A surface that mixes charged side chains with exposed hydrocarbon poses a chemical problem: each patch can be met with a complementary charge, a hydrogen bond or nonpolar packing, and any polar group that gets buried must be repaid for the water it loses. Here that surface, built from helices, strands and loops, belongs to a protein of the N4 Gp49/phage Sf6 gene 66 family from an uncultured Caudovirales phage. The binder is a nanobody, numbered sequentially rather than by an antibody scheme. All structures and binding outcomes here are computed, not measured.

Target sequence: MQPKLSLEETTARVEANSNANRVSIPSIKARISNVVYRRPFNDTTLSLCVITMVNGFTFVGKSACADPANFDEEVGQRYAYEDAFKQIWSHEAYLIRETLSNQS

Starting nanobody, our first working design: DVQLVESGGGLVQAGGSLRLSCAASGFTFSRYPMYWGRQAPGKGREWVSGIFAFSGDTAYASSVKGRFTISRDNAKNTLYLQMNNLKPEDTALYYCVKENVPLGGDTGTVIGEDYWGQGTQVTVSS

Backbone model:
Amino acid sequence: MQPKLSLEETTARVEANSNANRVSIPSIKARISNVVYRRPFNDTTLSLCVITMVNGFTFVGKSACADPANFDEEVGQRYAYEDAFKQIWSHEAYLIRETLSNQS
Amino acid sequence: DVQLVESGGGLVQAGGSLRLSCAASGFTFSRYPMYWGRQAPGKGREWVSGIFAFSGDTAYASSVKGRFTISRDNAKNTLYLQMNNLKPEDTALYYCVKENVPLGGDTGTVIGEDYWGQGTQVTVSS
Repeated sequence: MQPKLSLEETTARVEANSNANRVSIPSIKARISNVVYRRPFNDTTLSLCVITMVNGFTFVGKSACADPANFDEEVGQRYAYEDAFKQIWSHEAYLIRETLSNQS
Repeated sequence: DVQLVESGGGLVQAGGSLRLSCAASGFTFSRYPMYWGRQAPGKGREWVSGIFAFSGDTAYASSVKGRFTISRDNAKNTLYLQMNNLKPEDTALYYCVKENVPLGGDTGTVIGEDYWGQGTQVTVSS
């Protein structure tokens, strides 16, 4: 759990990371505020994962297996989480490139 | 009883190669994303490379991209890091890390701490 940071602490953290300007698994996880799982139809293999970021933006990942006999709730949740996480990765990478392009 | 045991570190000259291994036990290895972290003398911990559990997709810190290759063997519960064209700047204690993936139901889920091994030392001399 990330502690709540003051403006000065947040600024210092950004400055400490400025030379590396990159996406990492820990940096994305530090920006997640909540993770929720849903099975909207209990008689299907569909699992959804909703990840809410600290800025309020959301991402939805999904999983479903073709053969219902292979359904496993934990595996479905993990797969759906990974699916959402990869979307976050793509957006964070774009944001970093946009930020770098604005610094000259 | 999660255990991560890193090996394969050592002393190597710049331009050389090493392959790190991480033997994992105490959890269902195939269900967890894994990554390597490192800590150079006098510096904080740095994420190096990660590999997703299901897609097998990989990601790398920009400082190692093109030189390092992460892989996993789910049958052997082992994570690997192939390190090529090593530089003195790669000198660090390298850690195998099990990512904590939050699970839960319809309510929110607390994000816990990732699990770090004890590390294996890599020293690159010029």

It seems from the prediction that G104→P + T107→I + G108→D, in the binder's CDR3, is unfavorable to binding. Proline packs against target Y37 and Q77 but loses the glycine's backbone hydrogen bond to Q77, and the other new residues find no steady partner. Binder G105 and T109 also lose their hydrogen bonds to the target strand at Y37 and V35. Replacing flexible glycines may distort the loop, though no single edit can be blamed.

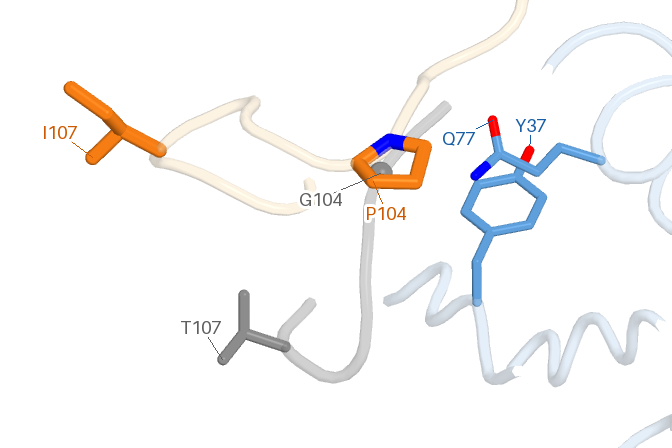
G104→P and T107→I near target Y37 and Q77, with the old binder laid onto the new pose; in close-ups, old side chains are gray, new ones orange and target residues blue. Throughout, dashed lines are the polar contacts of just the one model drawn; some don't hold up in repeat predictions, and the text doesn't count them.

Predicted engagement of the target by the R31→K variant, edited in CDR1, stays about the same. Arginine forms salt bridges with target D72 and E74, while lysine only packs on R78. Those bridges apparently contribute little net energy, perhaps because water competes for the charges. The working design keeps R31.

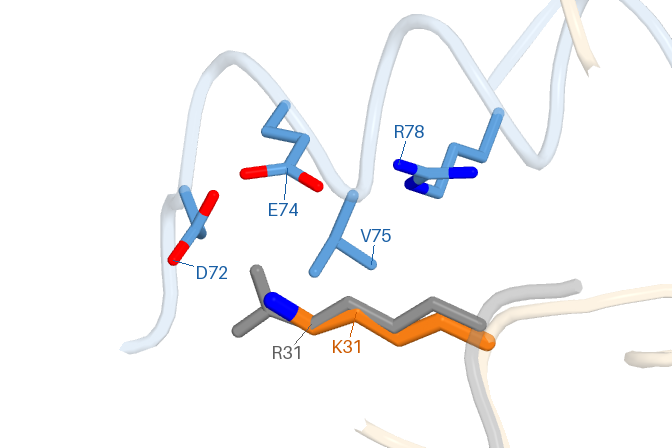
R31→K beside target D72, E74, V75 and R78.

Applied to this binder, V101→W + G104→F + D106→L is predicted to be highly detrimental. Originally these CDR3 positions pack on target Y81 and hydrogen-bond through their backbones to Q77 and R38. The variant cannot be placed reliably, so crowding by the larger side chains is only a guess.

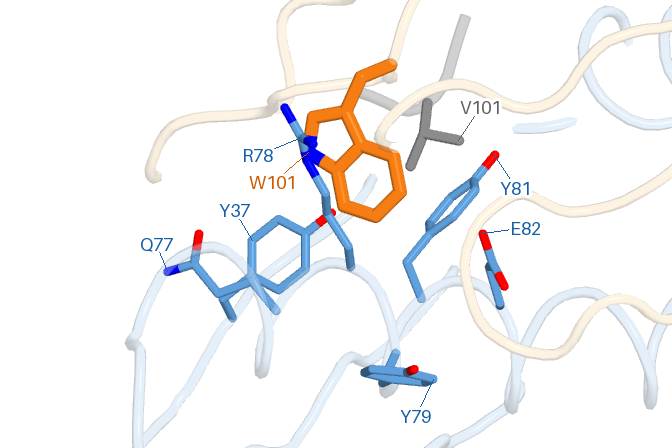
V101→W with target Y37, Q77, R78, Y79, Y81 and E82.

Binding is next computed for D57→F, in CDR2, and the edit helps. Aspartate forms a salt bridge with target K86; phenylalanine packs on both K86 and W89. Lysine has a long hydrocarbon stem, and covering it together with the tryptophan plausibly pays more than pairing with its charge. The gain comes despite lost hydrogen bonds at binder S55, G105 and T109. F57 enters the working design.

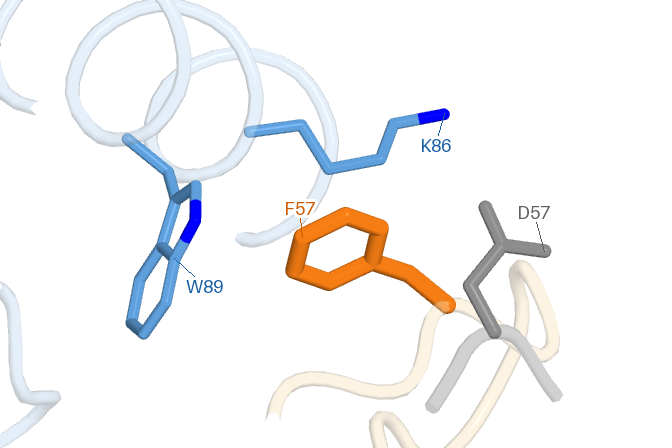
D57→F beside target K86 and W89.

Under P33→M, in CDR1, the predicted affinity moves upward. Proline only grazes target E82, whereas methionine reaches I25, Y81 and F85. Its flexible, nonpolar chain probably fills space left empty against this hydrophobic cluster. Binder E99 also gains a hydrogen bond to target Y81, and binder V101 one to R78. M33 is carried forward alongside F57.

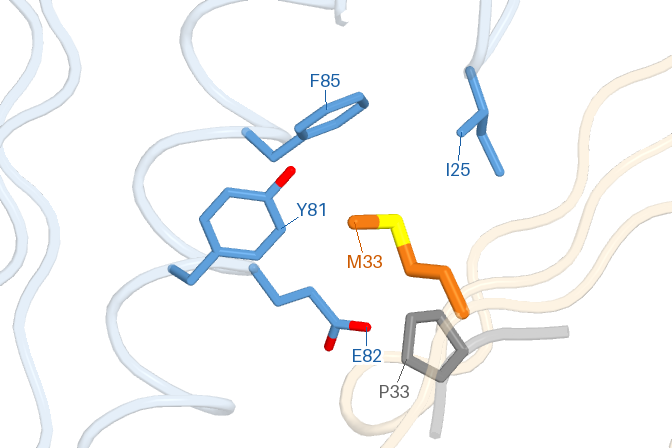
P33→M with target I25, Y81, E82 and F85.

According to the prediction, the Y32→R variant binds about as well as the working design. This CDR1 tyrosine hydrogen-bonds to target E74 and packs on R78. Arginine loses the bond and brings like charges together, yet still packs on R78, which may be what counts here. Y32 stays.

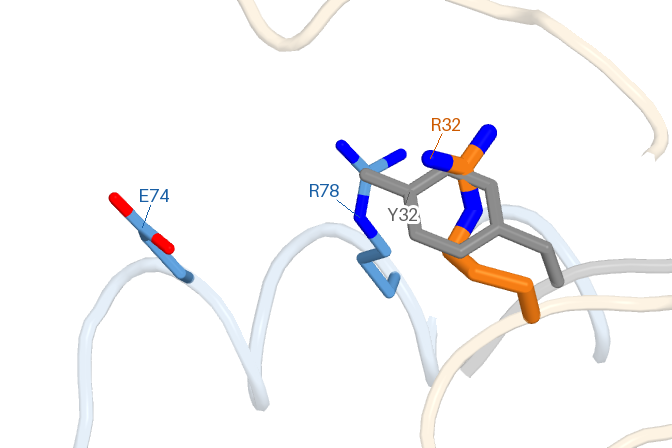
Y32→R near target E74 and R78.

It seems that S55→T, in CDR2, is inconsequential for modelled binding. Both residues hydrogen-bond to target E82 through the backbone, so the extra methyl group has little to change. S55 is retained.

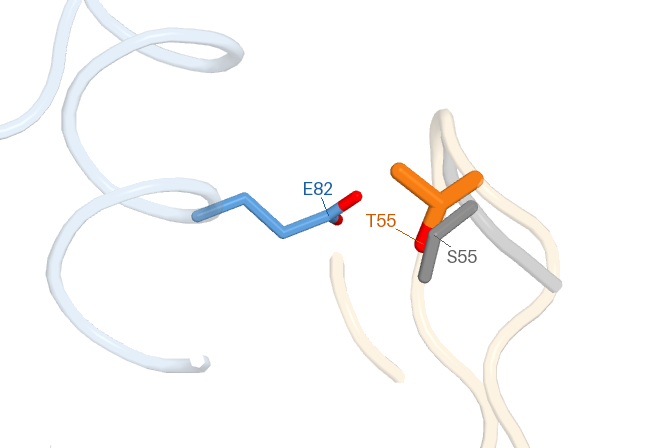
S55→T beside target E82.

Predicted engagement by the Y32→L + F52→W + F57→L variant wanes sharply. The leucines hardly reach target R78 and K86, where the aromatic rings packed, and position 57 loses W89. Tryptophan at CDR2 position 52 keeps target I25, E82 and F85 but trades K86 for W89, while binder M33 slips off Y81. Lost packing is a likely cause, although the edits cannot be separated.

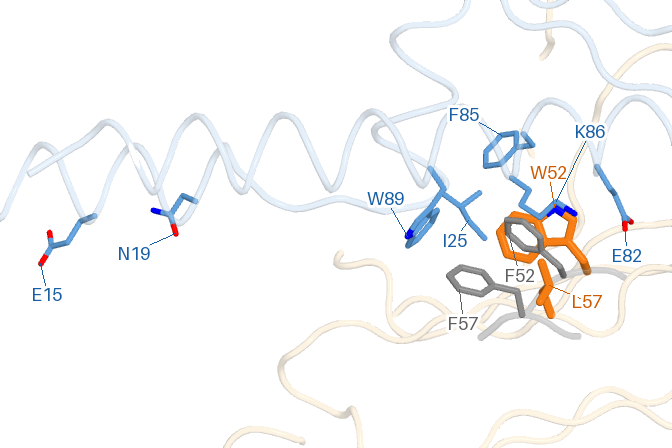
F52→W and F57→L with target E15, N19, I25, E82, F85, K86 and W89.

Applied alone, F57→V is predicted to be detrimental to binding. Valine gives up target K86 and W89 and merely brushes T11. Being hydrophobic is evidently not enough here: the side chain seems to need the reach and broad face of a ring. The working design keeps F57.

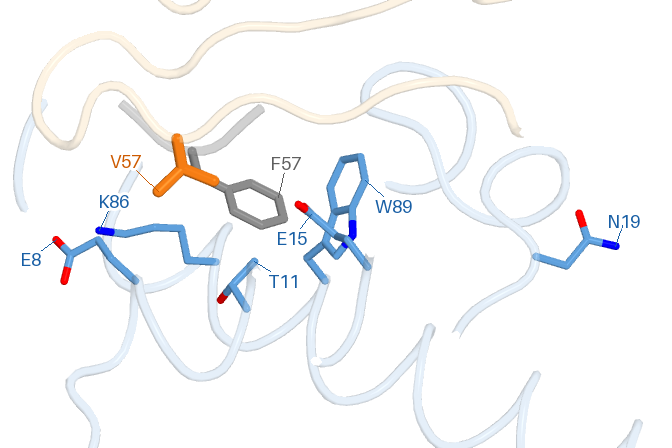
F57→V with target E8, T11, E15, N19, K86 and W89.

The combination Y32→G + F57→Y + D106→F hurts computed binding. Tyrosine preserves the packing on target K86 and W89. Glycine, however, abandons target E74 and R78, and phenylalanine at 106 loses R38 without finding a lasting replacement. Suspicion falls on those two edits, though neither is isolated.

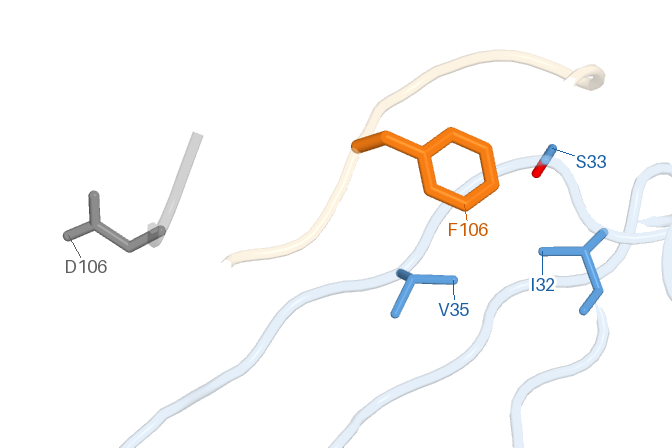
D106→F near target I32, S33 and V35, with the old binder laid onto the new pose.

Under F52→Y + V101→L + D114→S, the predicted affinity drops steeply. In the working design, F52 lies against target I25, E82, F85 and K86, V101 packs on Y81, and CDR3 residue D114 forms a salt bridge with K29. No dependable pose emerges for the variant. A buried hydroxyl, a poorly fitting leucine or the missing charge could each contribute.

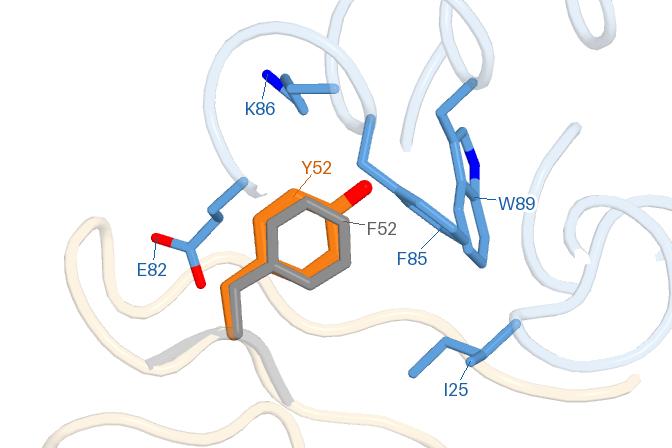
F52→Y with target I25, E82, F85, K86 and W89, the variant laid onto the earlier design's pose.

According to the prediction, the L103→F variant, edited in CDR3, binds much like the working design. Leucine packs on target E74, Q77 and R78; phenylalanine keeps E74 and R78 and exchanges Q77 for Y37. The position appears to accept different nonpolar shapes without rewarding extra size. L103 stays.

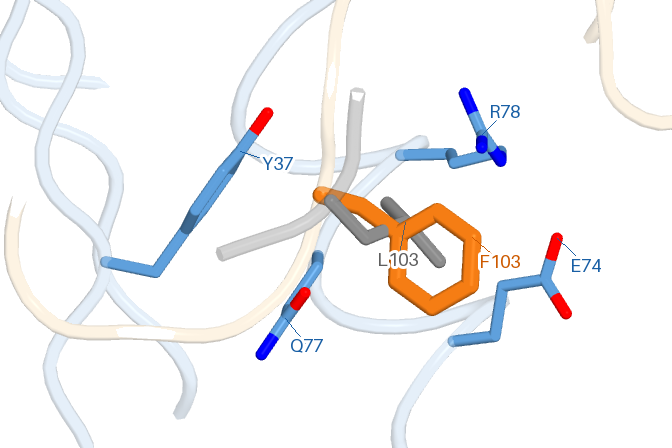
L103→F among target Y37, E74, Q77 and R78.

It seems from the model that L103→E is strongly unfavorable to binding. The variant has no trustworthy pose, so the explanation is inferred. Leucine covers the stems of polar target residues, and a carboxylate in its place would lose water while sitting near the like charge of E74. Nearby target R78 apparently does not compensate.

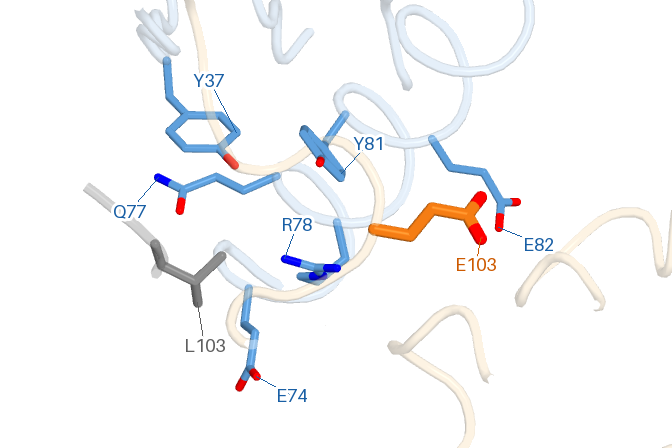
L103→E with target Y37, E74, Q77, R78, Y81 and E82, the variant laid onto the earlier design's pose.

Predicted engagement by the M33→N + F54→N + S55→G variant falls off greatly. The edits remove methionine from the target's I25, Y81 and F85 cluster and take away the CDR2 ring that lies on target R78, Y79 and E82. The resulting pose is too uncertain to read, but small polar amides would plausibly cover those surfaces poorly, and glycine may loosen the loop.

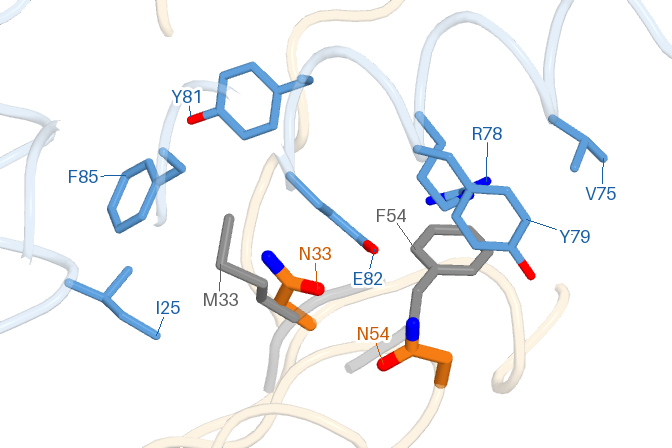
F54→N and M33→N with target I25, V75, R78, Y79, Y81, E82 and F85.

Applied to this binder, T109→I, in CDR3, is predicted to be about neutral. Isoleucine keeps the backbone pairing with target V35, loses the packing there and adds a backbone hydrogen bond to N34. The threonine hydroxyl thus appears dispensable, but T109 remains in the working design.

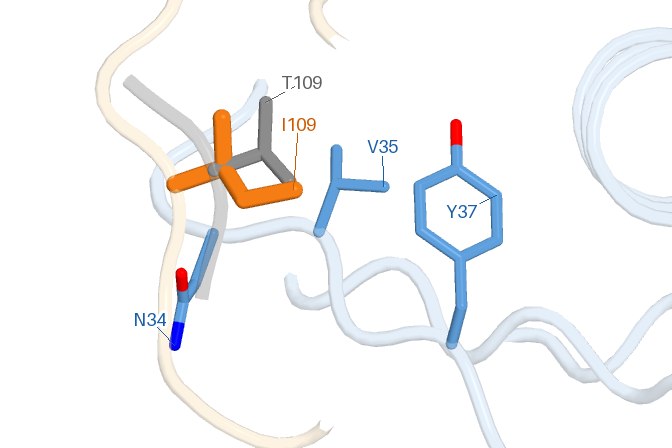
T109→I near target N34, V35 and Y37.

Binding is computed for E99→V + L103→I + D106→Q, all in CDR3, and the combination helps. Valine gives up the salt bridge to target K29 and the contacts with Y81, packing instead on I25 and the K29 stem, while binder D114 still pairs with that lysine's charge. Isoleucine holds target E74 and R78 but lets go of Q77. Glutamine keeps the packing on target R38 and adds a backbone hydrogen bond to it. Removing a partly buried charge at 99 may help, but the credit belongs to the set, which is carried forward.

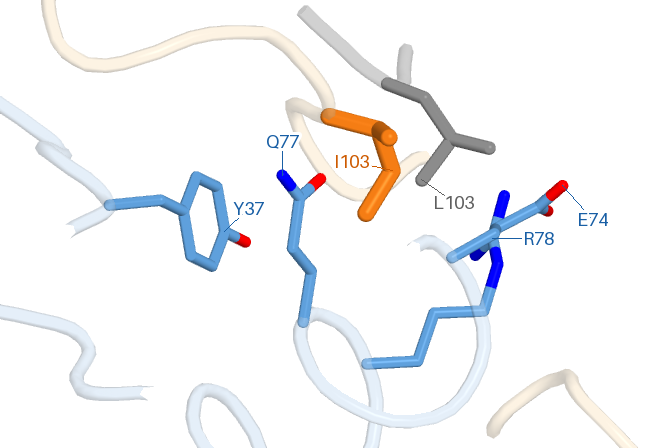
L103→I with target Y37, E74, Q77 and R78, the old binder laid onto the new pose.

The best design overall is therefore P33→M + D57→F + E99→V + L103→I + D106→Q. It is predicted to bind far better than the start, with a confidently modelled interface.

Its sequence: DVQLVESGGGLVQAGGSLRLSCAASGFTFSRYMMYWGRQAPGKGREWVSGIFAFSGFTAYASSVKGRFTISRDNAKNTLYLQMNNLKPEDTALYYCVKVNVPIGGQTGTVIGEDYWGQGTQVTVSS

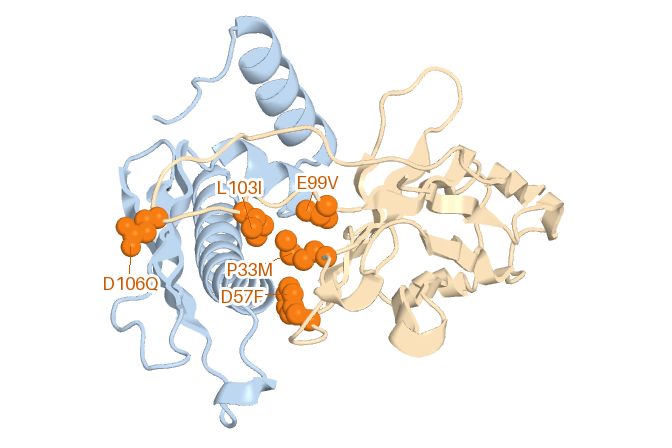
The whole final complex, with the target pale blue, the binder pale orange and side chains that differ from the start as orange spheres.

For this target, the predictions favor nonpolar packing, including against the stems of charged residues. The clearest preferences are an aromatic ring at binder position 57, over target K86 and W89, and methionine at 33, which ends up against target Y81 and E82. Position 103 suits a nonpolar residue beside target E74 and R78, while V99 and Q106 are supported only in combination with I103.

Binder F52, F54 and V101 pack along the target helix running from V75 to K86, Y32 covers target R78, and Y35 and W47 meet target P26. Polar anchors come from binder D114 pairing with target K29 and from CDR3 backbone bonds to target K29, Y37, R38 and Q77. Binder positions 31, 32, 55 and 109 each tolerate the single substitution tried.

The predictions argue against glutamate at 103 and a short side chain at 57. They also suggest caution in replacing F52, F54, V101, G104 or D114, though that evidence comes only from combined edits.